Client: A lone tryptophan sits on a loop at this site, next to a helix lined with glutamates. The target is a VapC family toxin of a type II toxin-antitoxin system, from a Nitrososphaerota archaeon.

Its sequence is: MADSGRDQEHLGIDTNVLVAYLDNEHPLHPETSSLSRKSAAFCPTVIHEAYHTLVFKMKWDKQEASEVLTEVIADENNAFVNQTVRTTKVGLNMSVGHGLGGRDSLILATYLSAGLKNFLTYDKALLSLRVASYGKNSLRIRHP

The starting minibinder is: MENLTEEERAEKAHAIRRILIALYKLGVRVTIGERNVLYDQHKAEFTLAQLRVLAAALEAMAQ

Modelled complex:
């Protein structure tokens, strides 16, 4: 991809980290404080899951969640990483080859295909993998 | 410093979010990090009753 080298420094964000960052009342919000000084990357799966979590678990109004997530996407310091037919197929291959759930494999495939080097999550199962790889690309799985 | 029940803390959080969304509709543009700072400032500076009055006023202006 033409811009993958410039996006390599963006931190790929999992849904649970994004929700903790956006909701000041979230118990893990303090752990996300450094994200305000860093460039992040998001994909459609993460944005849609964050909407669901904010509205149905955190009881945000739908308009509130929609507007805040639109601001996340519009922030010029962040990257929005699209999902294509090609990245979807990569995710399916990773799910079969590495024993990952379909949701996890799609997110990892998206960030891997974009050339990202780091992925932030609270998910213990993902953290136990330490690294996800596809071809020559690798993605470190880290706690925030 | 207010002594707040869990329900009142949730209502305070909701009132602050109403304020921030109304400010955005009125043309105030901030990063998410700046939004988080504004949230904490409003939480520290105002009571629930004050936040509700402010939210209602800003929402009326943003219509």
């Amino acid at each position: 991809m033409a811009d993958s080298g410039r996006d390599q420094e963006h931190l790929g964000i999992d849904t649970n980290v994004l929700v903790a960052y956006l909701d000041n009342e979230h118990p893990l919000h303090p752990e996300t404080s450094s994200l305000s000084r860093k460039s992040a990357a998001f994909c459609p799966t993460v944005i849609h899951e964050a909407y669901h979590t904010l509205v149905f678990k955190m009881k945000w109004d739908k308009q509130e969640a929609s507007e805040v997530l639109t601001e996340v996407i519009a922030d010029e310091n962040n990257a929005f990483v699209n999902q294509t037919v090609r990245t979807t197929k990569v995710g399916l291959n990773m799910s079969v080859g590495h024993g990952l759930g379909g949701r996890d494999s799609l997110i990892l495939a998206t960030y891997l295909s974009a050339g990202l080097k780091n992925f932030l999550t609270y998910d213990k199962a993902l953290l136990s993998l330490r690294v996800a790889s596809y071809g020559k690309n690798s993605l470190r799985i880290r706690h925030p | 410093m207010e002594n707040l029940t869990e329900e009142e803390r949730a209502e305070k959080a909701h009132a602050i979010r109403r304020i921030l969304i109304a400010l955005y509709k009125l043309g105030v543009r901030v990063t998410i990090g700046e939004r988080n700072v504004l949230y904490d400032q409003h939480k520290a500076e105002f009571t629930l009753a004050q936040l509700r009055v402010l939210a209602a006023a800003l929402e009326a202006m943003a219509q």

How do they meet?

Consultant: All structures and outcomes here are computed predictions, with nothing measured in a laboratory. On the binder's first helix, H14, R17, I21, Y24 and K25 face the target's W60, E64, E67 and E71. On its second, I32 rests against target Y21, L22 and V72, while binder N36, Y39, D40 and K43 engage the target loop carrying N24 and E25. Each trial makes a substitution in the baseline, the best binder so far.

Client: What does L20→A do in the first helix?

Consultant: Predicted binding is reduced. Neither leucine nor alanine keeps a contact with the target, yet the binder sits differently. Leucine may support the binder's own fold, though the contacts don't show that.

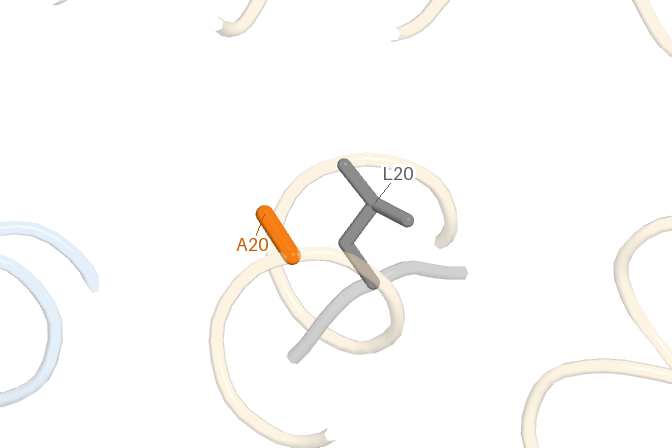
L20→A, with the old side chain gray and the new one orange; target residues, blue in close-ups, are too distant to appear here. Throughout, dashed lines are the polar contacts of just the one model drawn; a bond that most other predictions lack is treated as absent in the text.

Client: And A10→R, on the same helix?

Consultant: Predicted affinity rises, and R10 enters the baseline. Alanine has no lasting contact, whereas arginine just reaches target K59. Both are positively charged, so any benefit from that contact presumably comes from the larger side chain's surface.

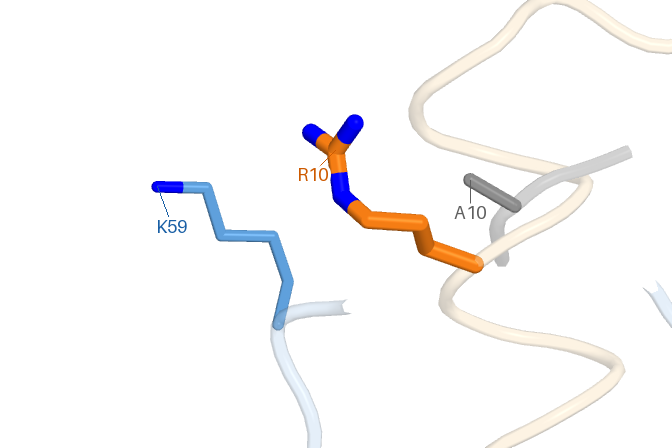
A10→R beside target K59.

Client: What about Y39→R, in the second helix?

Consultant: Predicted binding is greatly reduced. Tyrosine lies against target N24 and E25 and hydrogen-bonds to E25. Arginine could in principle pair with that glutamate, but the variant cannot be placed reliably, which suggests that charge is no replacement for the ring.

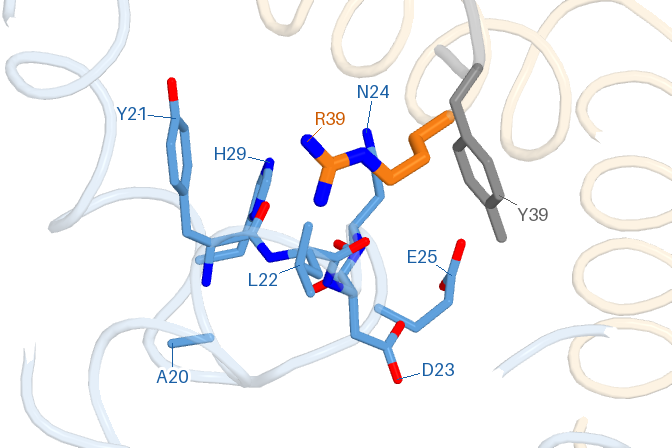
Y39→R laid onto the earlier pose, with target residues including Y21, N24, E25 and H29.

Client: And its neighbour, D40→V?

Consultant: Predicted affinity falls sharply, and the binding arrangement becomes uncertain. Aspartate hydrogen-bonds to target N24. Valine's side chain cannot, and it also suits a helix poorly; either could contribute.

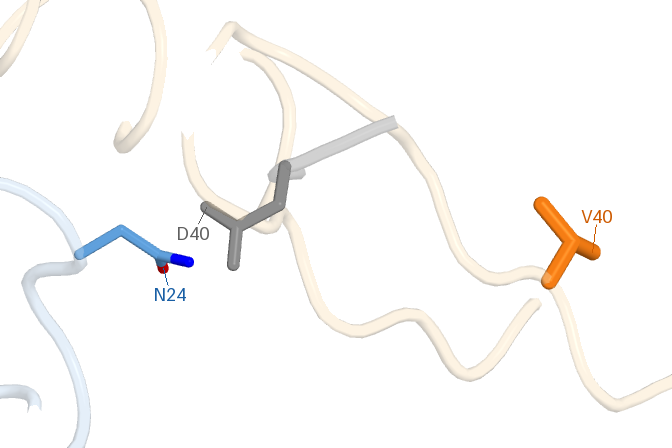
D40→V overlaid on the earlier pose, beside target N24.

Client: How does Y24→L fare in the binder's first helix?

Consultant: There is a large fall in predicted affinity. Tyrosine rests against target E71, and with leucine no dependable pose emerges. The broad ring may cover the glutamate's carbon stem better than a compact, branched side chain does.

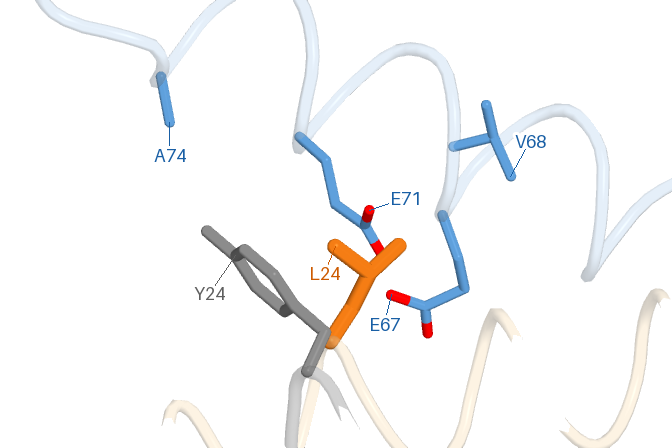
Y24→L laid onto the earlier pose, near target E67, V68, E71 and A74.

Client: What happens with H42→Y, in the second helix?

Consultant: Predicted binding is improved, so Y42 joins R10 in the baseline. Neither histidine nor tyrosine touches the target consistently, leaving the gain unexplained by contacts. An effect within the binder is possible.

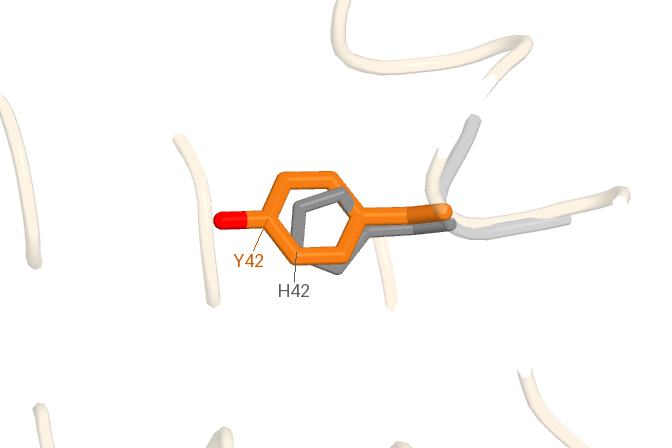
H42→Y, with no target residue close enough to draw.

Client: And N36→L, on that helix?

Consultant: Predicted affinity falls steeply. Asparagine hydrogen-bonds to the backbone of target Y21 and nestles against N24 and H29. Leucine keeps the backbone bond to target N24 and touches Y21, L22 and H29, but loses the bond to Y21, probably an important anchor. Elsewhere, binder I32 trades target L22 for E71, and binder H14 and I21 lose packing against target E64 and V68, respectively.

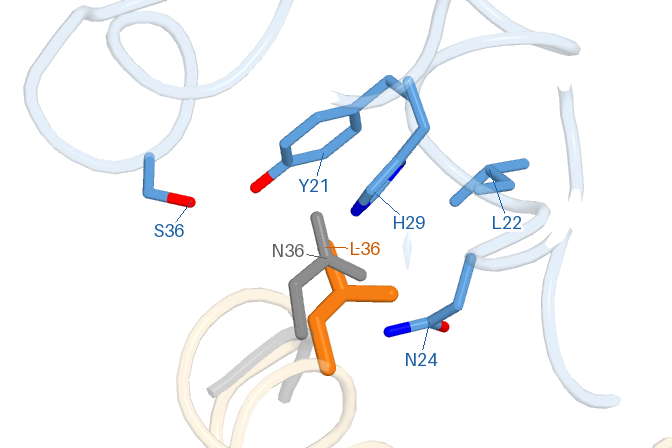
N36→L among target Y21, L22, N24, H29 and S36.

Client: What does Y24→L do now that the baseline carries Y42?

Consultant: Predicted binding is again reduced, though less severely. This time leucine takes over tyrosine's contact with target E71, but binder H14 stops packing against target E64, and binder I21 leaves target V68. The ring may help seat the whole first helix.

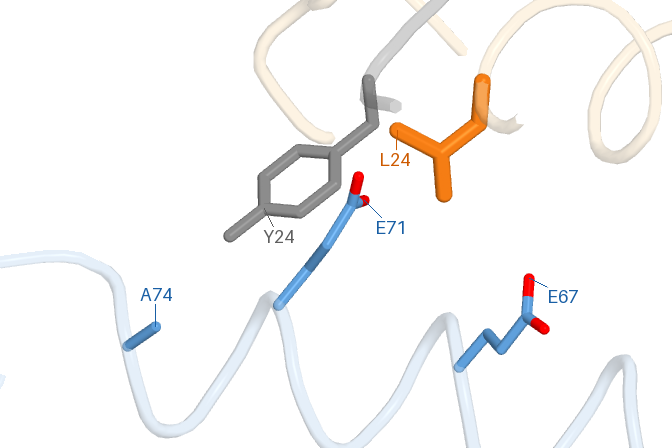
Y24→L with target E67, E71 and A74.

Client: How about G33→V, in the second helix?

Consultant: Predicted binding is strongly reduced. Glycine grazes target Y21 and S36, while valine presses against S36. The likely reading is that the helix approaches too closely here to accommodate a branched side chain comfortably.

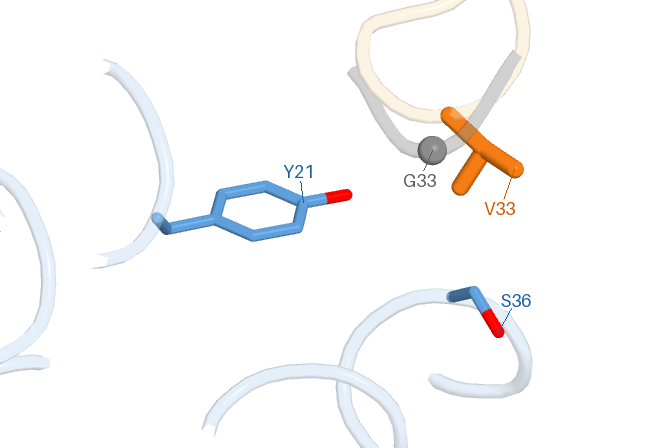
G33→V next to target Y21 and S36.

Client: And R17→K, in the first?

Consultant: Predicted affinity falls. Arginine lies against target W60 and forms a salt bridge with E64. Lysine touches both but loses the bridge despite its equal charge, so arginine's reach and broad, flat tip appear to matter.

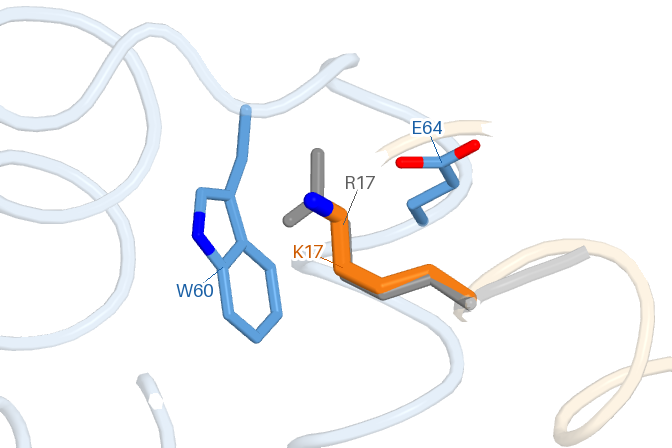
R17→K with target W60 and E64.

Client: What comes of R35→H, in the second helix?

Consultant: Predicted binding is much reduced. Arginine brushes target L22, N24, W60 and V68, whereas histidine only skims E71. Such light contacts hardly explain so large an effect, although a long side chain may help span the gap between the target's loops and helix.

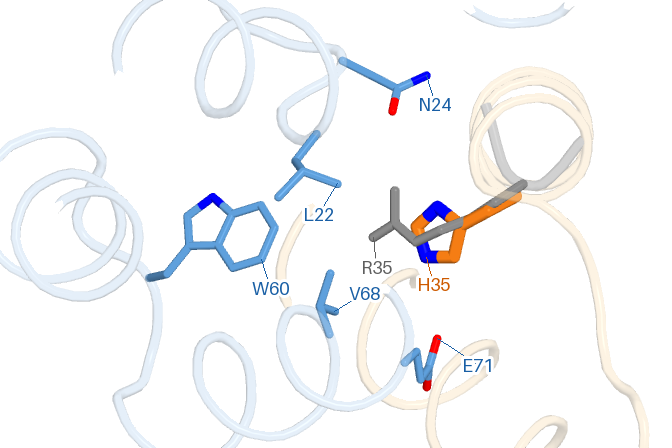
R35→H amid target L22, N24, W60, V68 and E71.

Client: Back at binder position 36, what about N36→F?

Consultant: Predicted affinity falls a long way. Phenylalanine contacts target Y21, L22, N24 and H29 and retains the backbone bond to N24, while binder I32 loses target L22. Like leucine, it cannot hydrogen-bond to the backbone of target Y21, suggesting that hydrophobic bulk does not compensate for that bond.

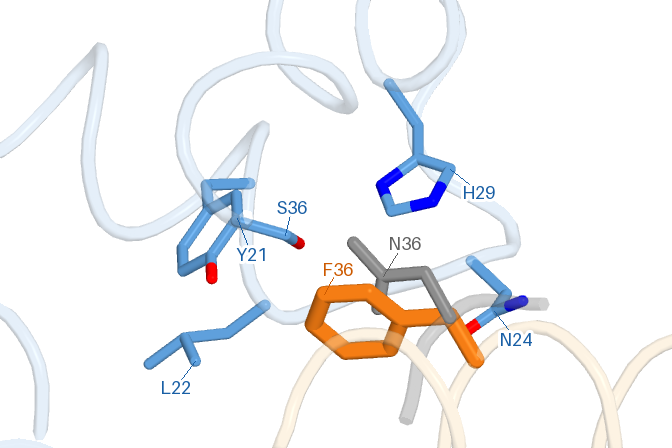
N36→F among target Y21, L22, N24, H29 and S36.

Client: And H14→S, in the first helix?

Consultant: Predicted binding is improved, and the baseline now carries S14 with R10 and Y42. Histidine both leans on target E64 and hydrogen-bonds to it; serine keeps just the hydrogen bond. A small donor may fit more easily around a glutamate that binder R17 and I21 also contact.

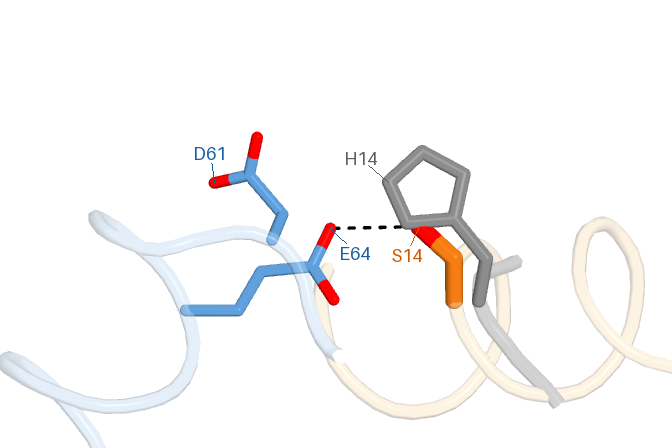
H14→S near target D61 and E64.

Client: What does I21→K do, further along that helix?

Consultant: Predicted affinity falls heavily. Isoleucine sits against target E64, E67 and V68, while lysine instead forms a salt bridge with D61 and touches Q63. Other contacts rearrange: binder A13 meets target E25 and binder Y24 meets target E67, but binder R10, S14 and K25 lose their links to target K59, E64 and E67. The new charge seems to draw the helix out of register.

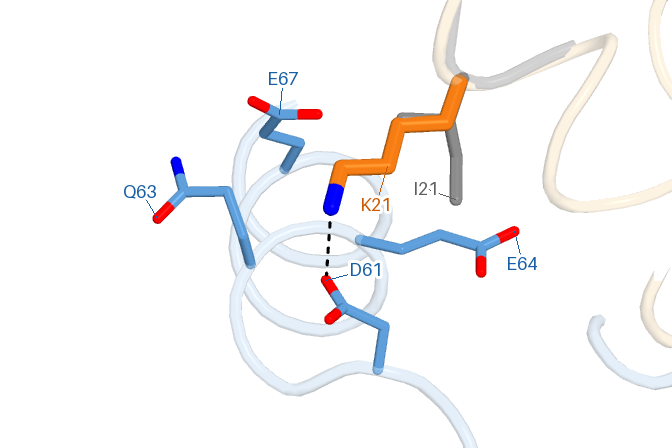
I21→K with the old binder laid onto the new pose, near target D61, Q63, E64 and E67.

Client: And K43→E, in the second helix?

Consultant: Predicted binding is greatly reduced. Lysine's salt bridge to target E25 disappears, and glutamate, probably repelled, finds no stable partner. Binder G33 gains a backbone bond to target Y21, but binder N36 loses its hold on target N24, and binder Y39 its packing against E25.

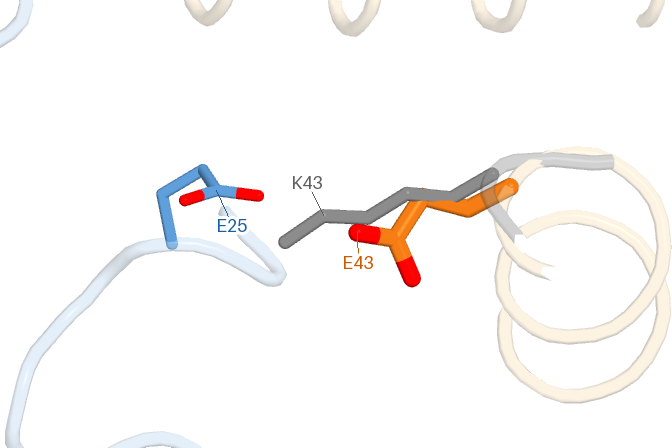
K43→E beside target E25.

Client: How does Y39→S turn out?

Consultant: The fall in predicted affinity is large, and the variant has no trustworthy placement. Serine retains a hydroxyl but lacks tyrosine's reach and its surface for covering target N24 and E25. Together with the arginine trial, this points to a need for the ring.

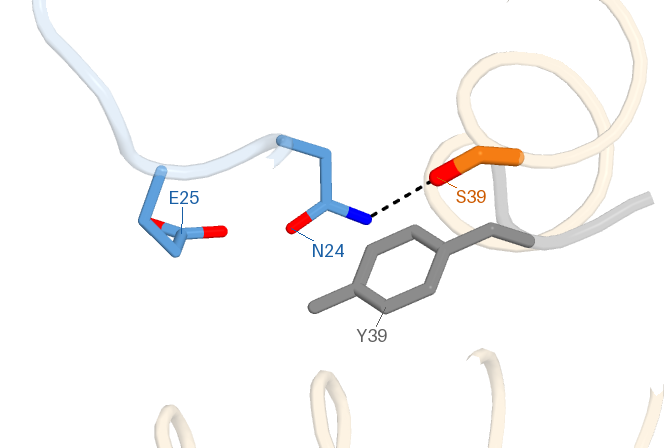
Y39→S with target N24 and E25.

Client: What about V30→A, in the loop between those helices?

Consultant: Predicted binding is essentially unchanged, and the baseline keeps valine. Its faint contact with target D75 goes, while binder R35 gains a salt bridge to target E71. Those changes may be minor, or may offset each other.

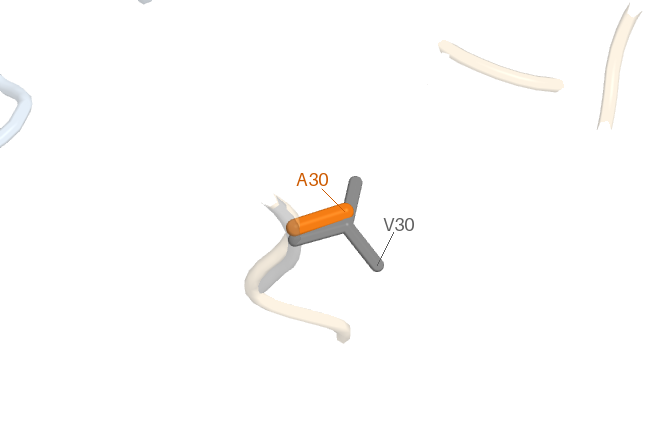
V30→A, with no target residue near enough to show.

Client: And R10→V?

Consultant: Predicted affinity stays about level, so R10 remains. In this baseline arginine rests against target K59, which valine only grazes. The earlier gain over alanine therefore seems not to require arginine's charge or full length.

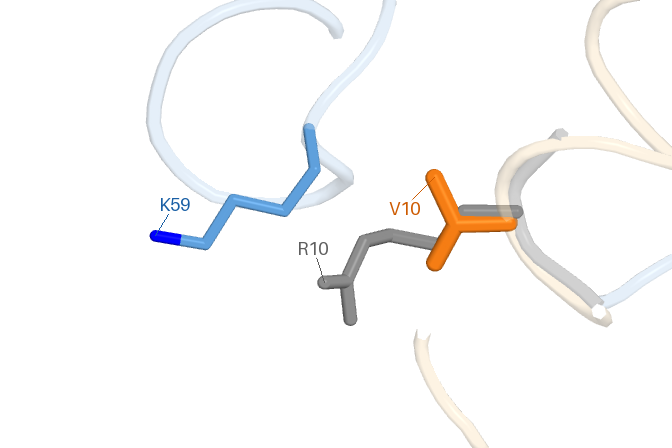
R10→V beside target K59.

Client: What happens with K43→W?

Consultant: Predicted binding is reduced. Tryptophan lies against target E25 but cannot make lysine's salt bridge, though binder R9 picks one up with that glutamate. Binder N36 and Y39 lose packing against target N24 and E25, respectively. The penalty is milder than with glutamate, perhaps because a neutral ring avoids repulsion.

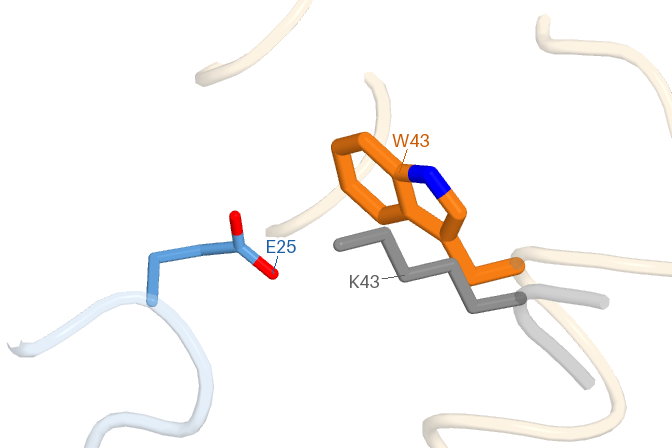
K43→W beside target E25.

Client: Which design comes out best overall?

Consultant: The one carrying A10→R, H14→S and H42→Y. Its predicted binding is greatly improved over the start, and its interface is modelled with confidence.

Its sequence is: MENLTEEERREKASAIRRILIALYKLGVRVTIGERNVLYDQYKAEFTLAQLRVLAAALEAMAQ

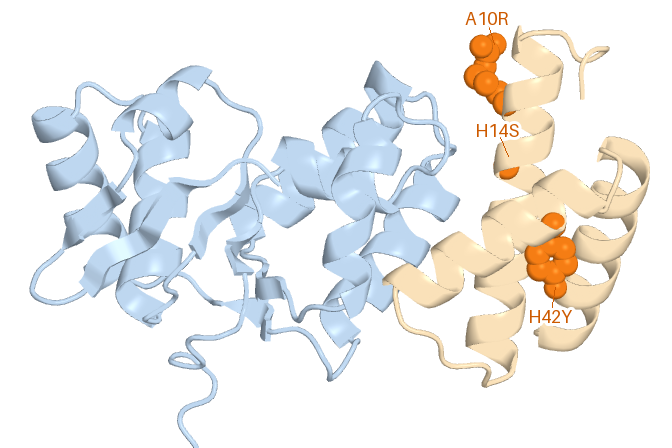
The final complex, with the target pale blue, the binder pale orange and side chains that differ from the start as orange spheres.

Client: So what does this target want from a binder?

Consultant: Around the target's N24 and E25 loop, the predictions favor precise polar partners. Binder N36 bonds to the backbone of target Y21, binder D40 bonds to target N24, and binder Y39 and K43 meet target E25 with a hydroxyl-bearing ring and a positive charge. Nearby, they favor glycine at binder position 33 and the long R35, which in the final model bonds to the backbone of target L22. Binder I32 supplies hydrophobic contact, though no trial tests it.

Along the target's acidic helix, they favor a small hydrogen-bond donor at binder position 14, arginine at 17 to span target W60 and E64, a hydrophobic side chain at 21 and tyrosine at 24. Binder K25, also untested, pairs with target E67. Away from direct contact, binder L20 and Y42 are preferred, while position 10 accepts arginine or valine, and 30 valine or alanine.

The predictions argue against trading the hydrogen bonds at binder positions 36 and 40 for hydrophobic bulk, removing the ring at 24 or 39, crowding 33 or putting an acid at 43. Even on this acidic surface, added positive charge is disfavored where it displaces the packing of binder I21 or Y39.